Q: The target is an inosine/xanthosine triphosphatase from Bacillota.

Target sequence: MRVGIATDSAEKIRGIKSAFSRFFKIDDTEIEFFHQKVNSGVSKQPFNEETYEGAFNRVNTLIEKSEKADFFISCEAGIEELFGKYFNVQVICIFDFQKQRYLWSKSSGWQIPSADIEIIRNSDLDDYLRKKGITCAEDLLGADYSRAESIAQATEFALASQKLY

Starting minibinder: HQTLEELLAEAERLLQEAGIDGPDAIVELWRRALERAADADAADDDDGGGPGPATRQVVRFIRLFQRNLRELIEEQRRRRHHHH

The predicted pose of the binder on its target:
Amino acid sequence: MRVGIATDSAEKIRGIKSAFSRFFKIDDTEIEFFHQKVNSGVSKQPFNEETYEGAFNRVNTLIEKSEKADFFISCEAGIEELFGKYFNVQVICIFDFQKQRYLWSKSSGWQIPSADIEIIRNSDLDDYLRKKGITCAEDLLGADYSRAESIAQATEFALASQKLY
Amino acid sequence: HQTLEELLAEAERLLQEAGIDGPDAIVELWRRALERAADADAADDDDGGGPGPATRQVVRFIRLFQRNLRELIEEQRRRRHHHH
Repeated sequence: MRVGIATDSAEKIRGIKSAFSRFFKIDDTEIEFFHQKVNSGVSKQPFNEETYEGAFNRVNTLIEKSEKADFFISCEAGIEELFGKYFNVQVICIFDFQKQRYLWSKSSGWQIPSADIEIIRNSDLDDYLRKKGITCAEDLLGADYSRAESIAQATEFALASQKLY
Repeated sequence: HQTLEELLAEAERLLQEAGIDGPDAIVELWRRALERAADADAADDDDGGGPGPATRQVVRFIRLFQRNLRELIEEQRRRRHHHH
């Protein structure tokens, strides 16, 4: 099994590797992973549909630029809004090359104060958190939080969703 | 030759024939990718002689995707024919 990862983020790579190993019940040393940073083609701080566009663009760019693989995966960080409530999200896009199918999921998120959204829209979420003294997710959510595990869970959900088609 | 809309319409037809869920949503994502590529090419001011490099990259993948879908459809037809 060969899996292409459309990012160089160590945390995202760890989560994705864990997910493929757990889902397929294959030791991750027996799965050939490769990774490459690719552009999203969207803004640095995507909102709503733009986050999905970014994830989609990254997967397709990796496919066009690289050797064949069984799966191609991207993870795009963004913000989603419903009823004036805003949540961070990691959008997962997986392309199953044999089936020619896109598989989608998203991580759990935490609510962002609606009063601060315009500041974030003019910058990005990481900069906003850093100005509040929050330099990693653990500073906000506690030392037991693992962003890699959140990404791993979302990745497994995307893979599992194929069973419904 | 083939317009961008004709390219997307053929991709949608192939997705439908292959039985892939949500063909219109996938095509909309491709349309948005083409729009962003065109904007990037226009900002470079070199797109006067046809589609720029960003647009050509997106078109290349859509054509690859169409080719792979045609192969998938043919394999599905062979499997159904084999079972009859």

A: All structures and outcomes here are computed, and no experiment supports any statement about binding.

Q: What do A to L at position 11 and F to L at 65 do? Binder A11 has no steady target contact, while F65 rests against target F95 and Y102.

A: The design ranks far lower than the start. L11 makes no steady contact either, and L65 keeps target F95 but loses Y102. An aromatic ring probably fills this aromatic patch better, though the mutations are not separated.

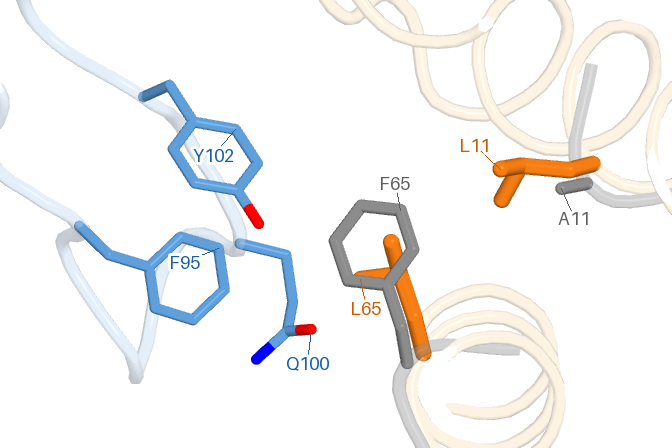
F65L and A11L near target F95, Q100 and Y102, with old side chains gray, new ones orange and target residues blue. Dashes in these pictures mark polar contacts in a single prediction; the discussion ignores those that don't recur across predictions.

Q: And L to S at position 69, where the binder's third helix meets target Q100?

A: The predicted effect is strongly negative, and no reliable binding pose emerges. Small, polar serine may give up nonpolar packing and weaken the helix.

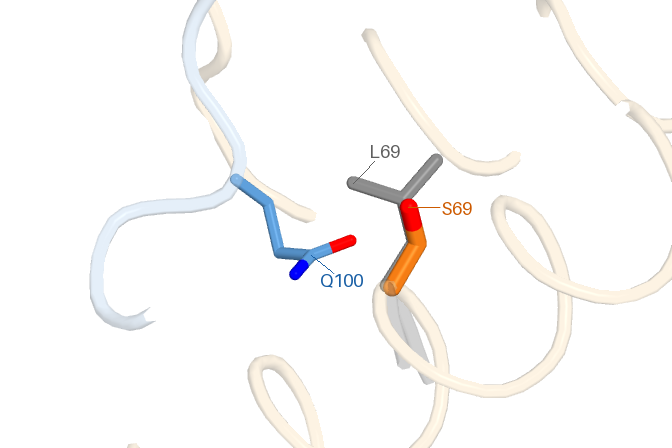
L69S beside target Q100.

Q: Next come I to Y at 20, A to Y at 33, F to Y at 61 and N to K at 68. Binder I20 grazes target K99, Q100 and R101, and A33 grazes target N57. F61 lies against target N60, I63 and E64, and N68 against Q100.

A: This ranks far lower, with its placement uncertain. The larger side chains may crowd the interface, but none can be singled out.

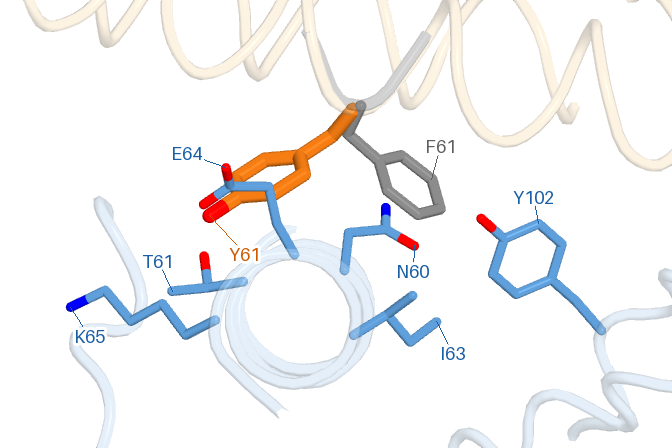
F61Y overlaid on the earlier pose, near target N60, I63 and E64.

Q: What about L to I at position 29, in the second helix? The leucine nestles against target E53, F56 and W104.

A: The predicted effect is large and negative. The binder sits differently, with I29 against target N60 and T61. Isoleucine branches closer to the backbone, so shape probably matters here as well as hydrophobicity.

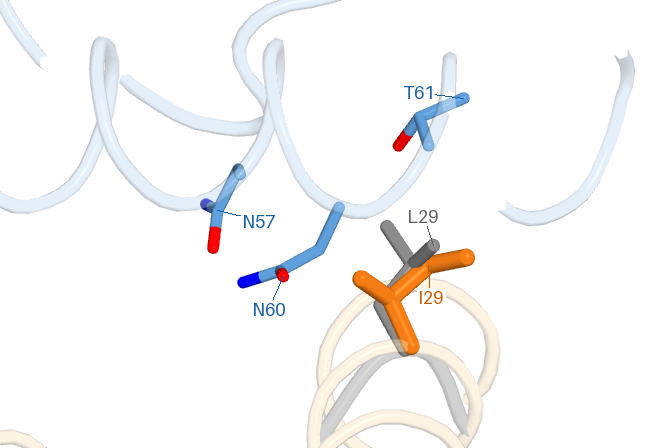
L29I near target N57, N60 and T61, with the old binder overlaid on the new pose.

Q: Suppose I goes to Q at 20, L to F at 29, F to A at 61 and L to F at 69. On the target, these respectively graze K99 to R101, touch E53, F56 and W104, touch N60, I63 and E64, and touch Q100.

A: The design ranks far lower and has no dependable pose. Extra bulk at binder position 29 or a gap at 61 could each contribute.

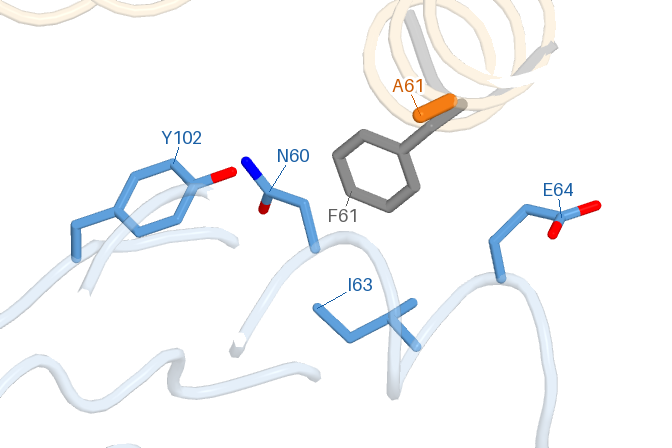
F61A overlaid on the earlier pose, near target N60, I63 and E64.

Q: How about F to T at 61 with L to F at 72? Binder F61 contacts target N60, I63 and E64, and L72 contacts target Q100.

A: It ranks higher and becomes the incumbent, carrying both mutations forward. Binder T61 keeps target N60 and E64, while F72 spans target K99 and Q100. Binder L64 now meets target I63, and binder N68 shifts from target Q100 to F97. The ring may cover the target's loop more fully, but the credit cannot be divided.

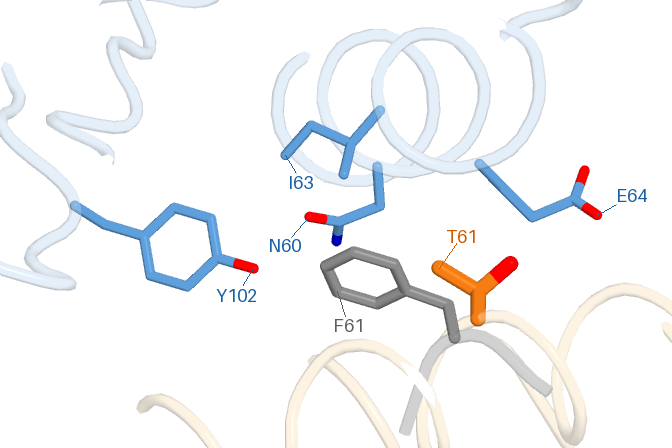
F61T near target N60, I63, E64 and Y102.

Q: And Q to H at position 57? This third-helix glutamine only brushes target T61, E64 and K65.

A: The predicted effect is positive, so H57 joins the incumbent. It lies against target T61 and hydrogen-bonds to it. A rigid polar ring plausibly suits that hydroxyl better than flexible glutamine.

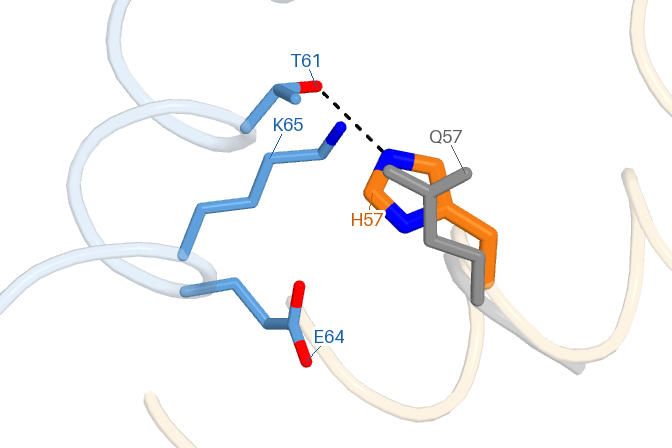
Q57H near target T61, E64 and K65.

Q: Now take W to F at 30 and D to G at 45. Binder W30 leans on target F56 and N60, while D45, in a loop, has no steady contact.

A: The pair ranks far below the incumbent, without a trustworthy pose. The smaller ring may cover too little, though added loop flexibility could also matter.

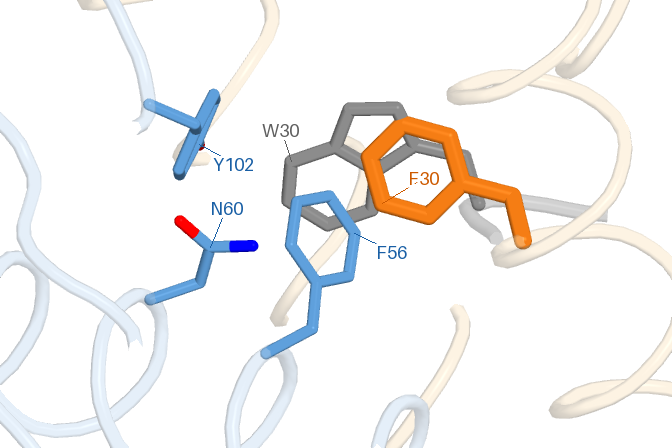
W30F near target F56, N60 and Y102.

Q: What of I to E at 20 and L to V at 29? Binder I20 skims target K99 to R101, and L29 sits against target E53, F56 and W104.

A: The predicted effect is strongly negative, and the pose is unresolved. Valine may be too short for the aromatic patch, but the new charge is also a suspect.

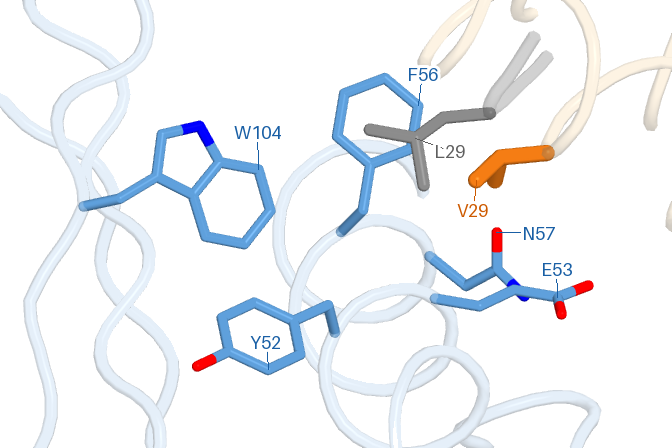
L29V near target E53, F56 and W104.

Q: What does W to F at position 30 do alone, given the tryptophan's contacts with target F56 and N60?

A: It ranks far lower. Binder F30 retains target F56 but loses N60, suggesting that tryptophan's larger ring is needed to span both. The loop glycine is therefore not required for a large drop.

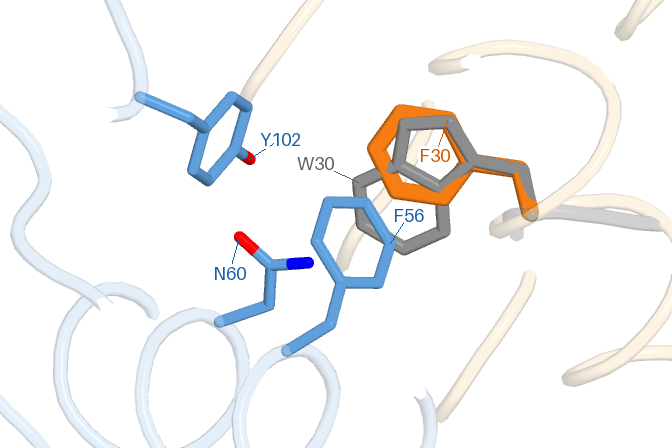
W30F beside target F56, N60 and Y102.

Q: And L to F at 29 with W to I at 30? Between them, these binder neighbors cover target E53, F56, N60 and W104.

A: Here the predicted effect is heavily negative, with no convincing placement. Reshaping both probably spoils the fit around target F56.

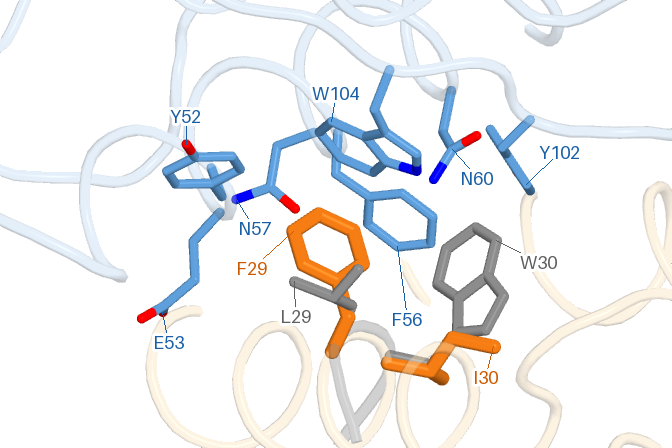
L29F and W30I overlaid on the earlier pose, near target F56, N60 and W104.

Q: How does V to I at position 59 fare? This third-helix valine has no steady target contact.

A: The rank is about unchanged, and the incumbent keeps valine. I59 also stays off the target, which likely explains the neutral result.

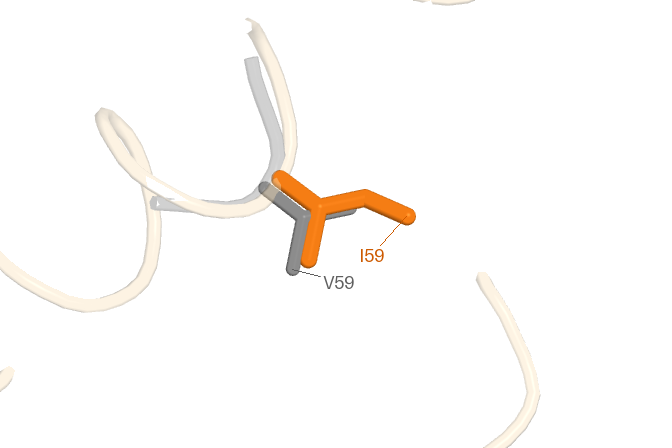
V59I, with no target residue near enough to draw.

Q: Consider G to D at 19, D to A at 44, T to L at 61 and E to A at 74. Binder G19 now just grazes target R101, binder T61 touches target N60 and E64, and D44 and E74 lack steady contacts.

A: This ranks higher, and all four pass into the incumbent. D19 makes a backbone hydrogen bond to target R101, and L61 contacts target N60, T61 and E64. Neither alanine engages the target. Binder H57 loses its hydrogen bond and packing with target T61, and binder L69 leaves target Q100. Leucine's reach and the loop's bond may outweigh those losses, but neither is isolated.

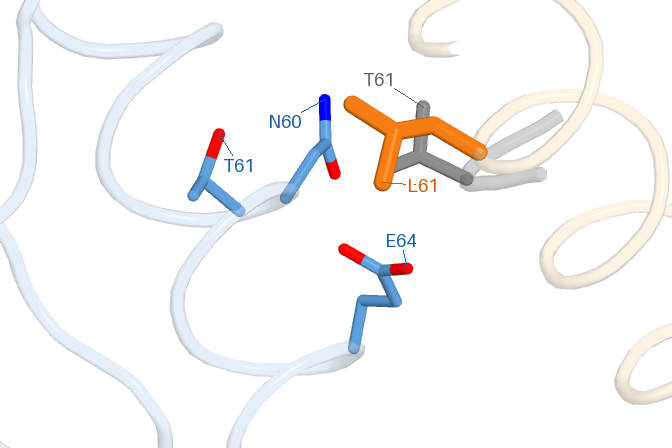
T61L near target N60, T61 and E64.

Q: What about V to T at 58, L to Q at 61, F to A at 72 and A to E at 74? Binder L61 lies on target N60, T61 and E64, and F72 on target Q98, K99 and Q100. V58 and A74 have no steady contact.

A: The design ranks far lower. Binder Q61 hydrogen-bonds to target T61 and E64 but loses N60, and A72 only brushes target Q100, which binder L69 regains. T58 and E74 stay off the target. The new hydrogen bonds apparently cannot make up for the lost packing.

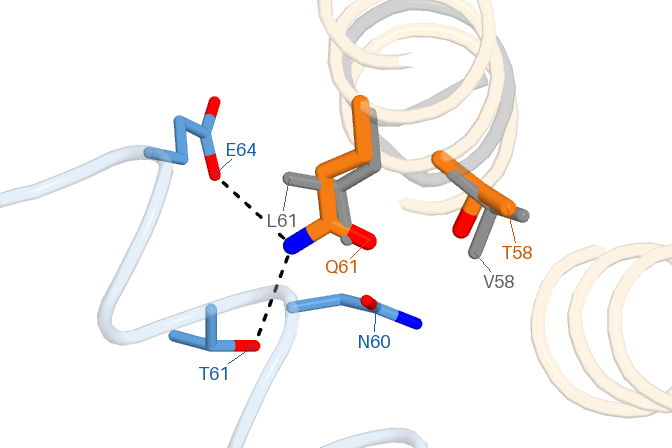
L61Q and V58T near target N60, T61 and E64.

Q: Take L to Y at 29, A to S at 33, R to K at 60 and F to Q at 72. Binder L29 meets target E53, F56 and W104, and A33 skims target N57. R60 forms a salt bridge with target E64, and F72 covers target Q98 to Q100.

A: The predicted effect is sharply negative, leaving no credible pose. Lysine preserves the charge, so altered packing at 29 or 72 seems the likelier cause, though that is unproven.

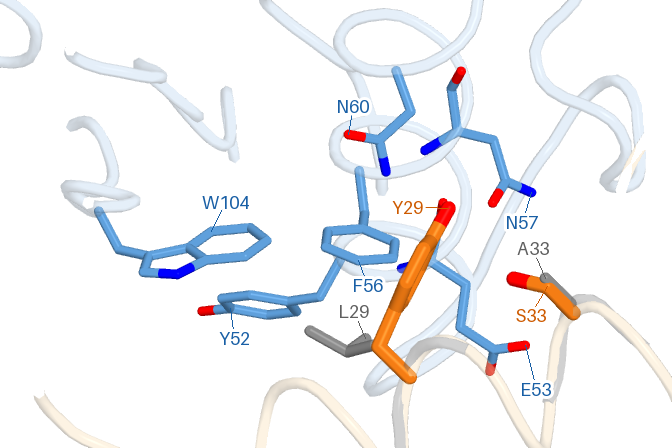
L29Y and A33S overlaid on the earlier pose, near target F56, N57 and W104.

Q: And L to Y at 29, W to F at 30, R to M at 36 and L to M at 64? Binder L29 and W30 cover target E53, F56, N60 and W104. R36 touches target V42 and E50 and forms salt bridges with E50 and E53, while L64 touches target I63 and E64.

A: It ranks far lower, and its pose is uncertain. Methionine cannot form those salt bridges, but the change at 30 is already costly alone, so their worth remains unclear.

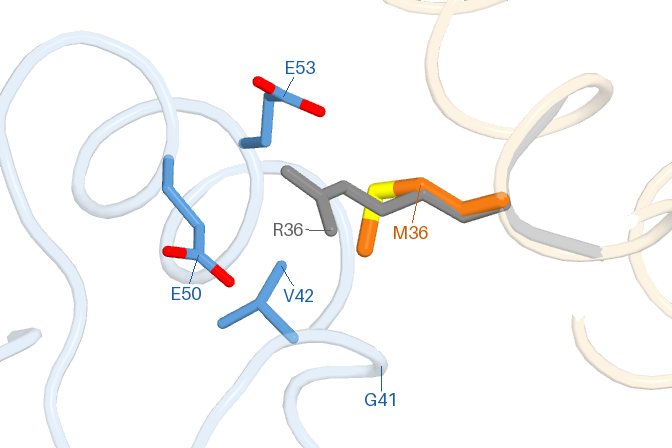
R36M overlaid on the earlier pose, near target V42, E50 and E53.

Q: Which design is best overall?

A: The incumbent with D19, A44, H57, L61, F72 and A74 ranks far higher than the start, and its interface is predicted with confidence.

Final sequence: HQTLEELLAEAERLLQEADIDGPDAIVELWRRALERAADADAAADDDGGGPGPATRHVVRLIRLFQRNLREFIAEQRRRRHHHH

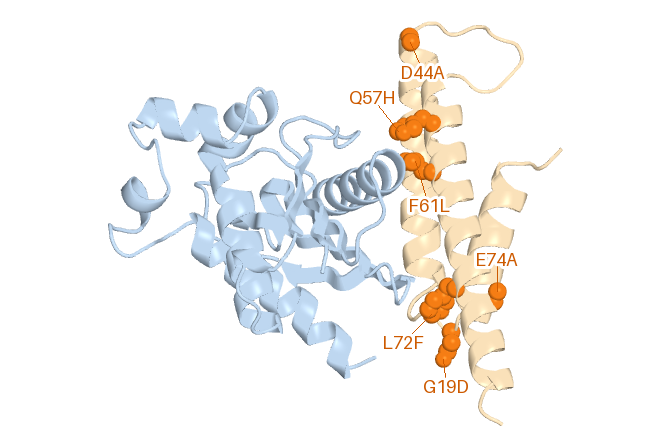
The final complex, with the target pale blue, the binder pale orange and side chains changed from the start as orange spheres.

Q: What does this target want from a binder?

A: The predictions favor leucine at binder position 29 and tryptophan at 30, fitted around target F56. Even close substitutes rank far lower. They also favor keeping L69, despite its lost target contact, and, less certainly, F65 against target Y102.

The best model places binder L61 and L64 along the target helix from N60 to E64, F72 across target Q98 to Q100, and the backbone of D19 against target R101. Histidine at 57 helps when introduced, although its bond does not persist. Binder R32, R36 and R60 pair with target E49, E50, E53 and E64, so positive charge looks suitable there, though it is never tested alone.

The predictions argue against reshaping positions 29 and 30, putting serine at 69, or trading broad packing at 61 and 72 for polar or small side chains.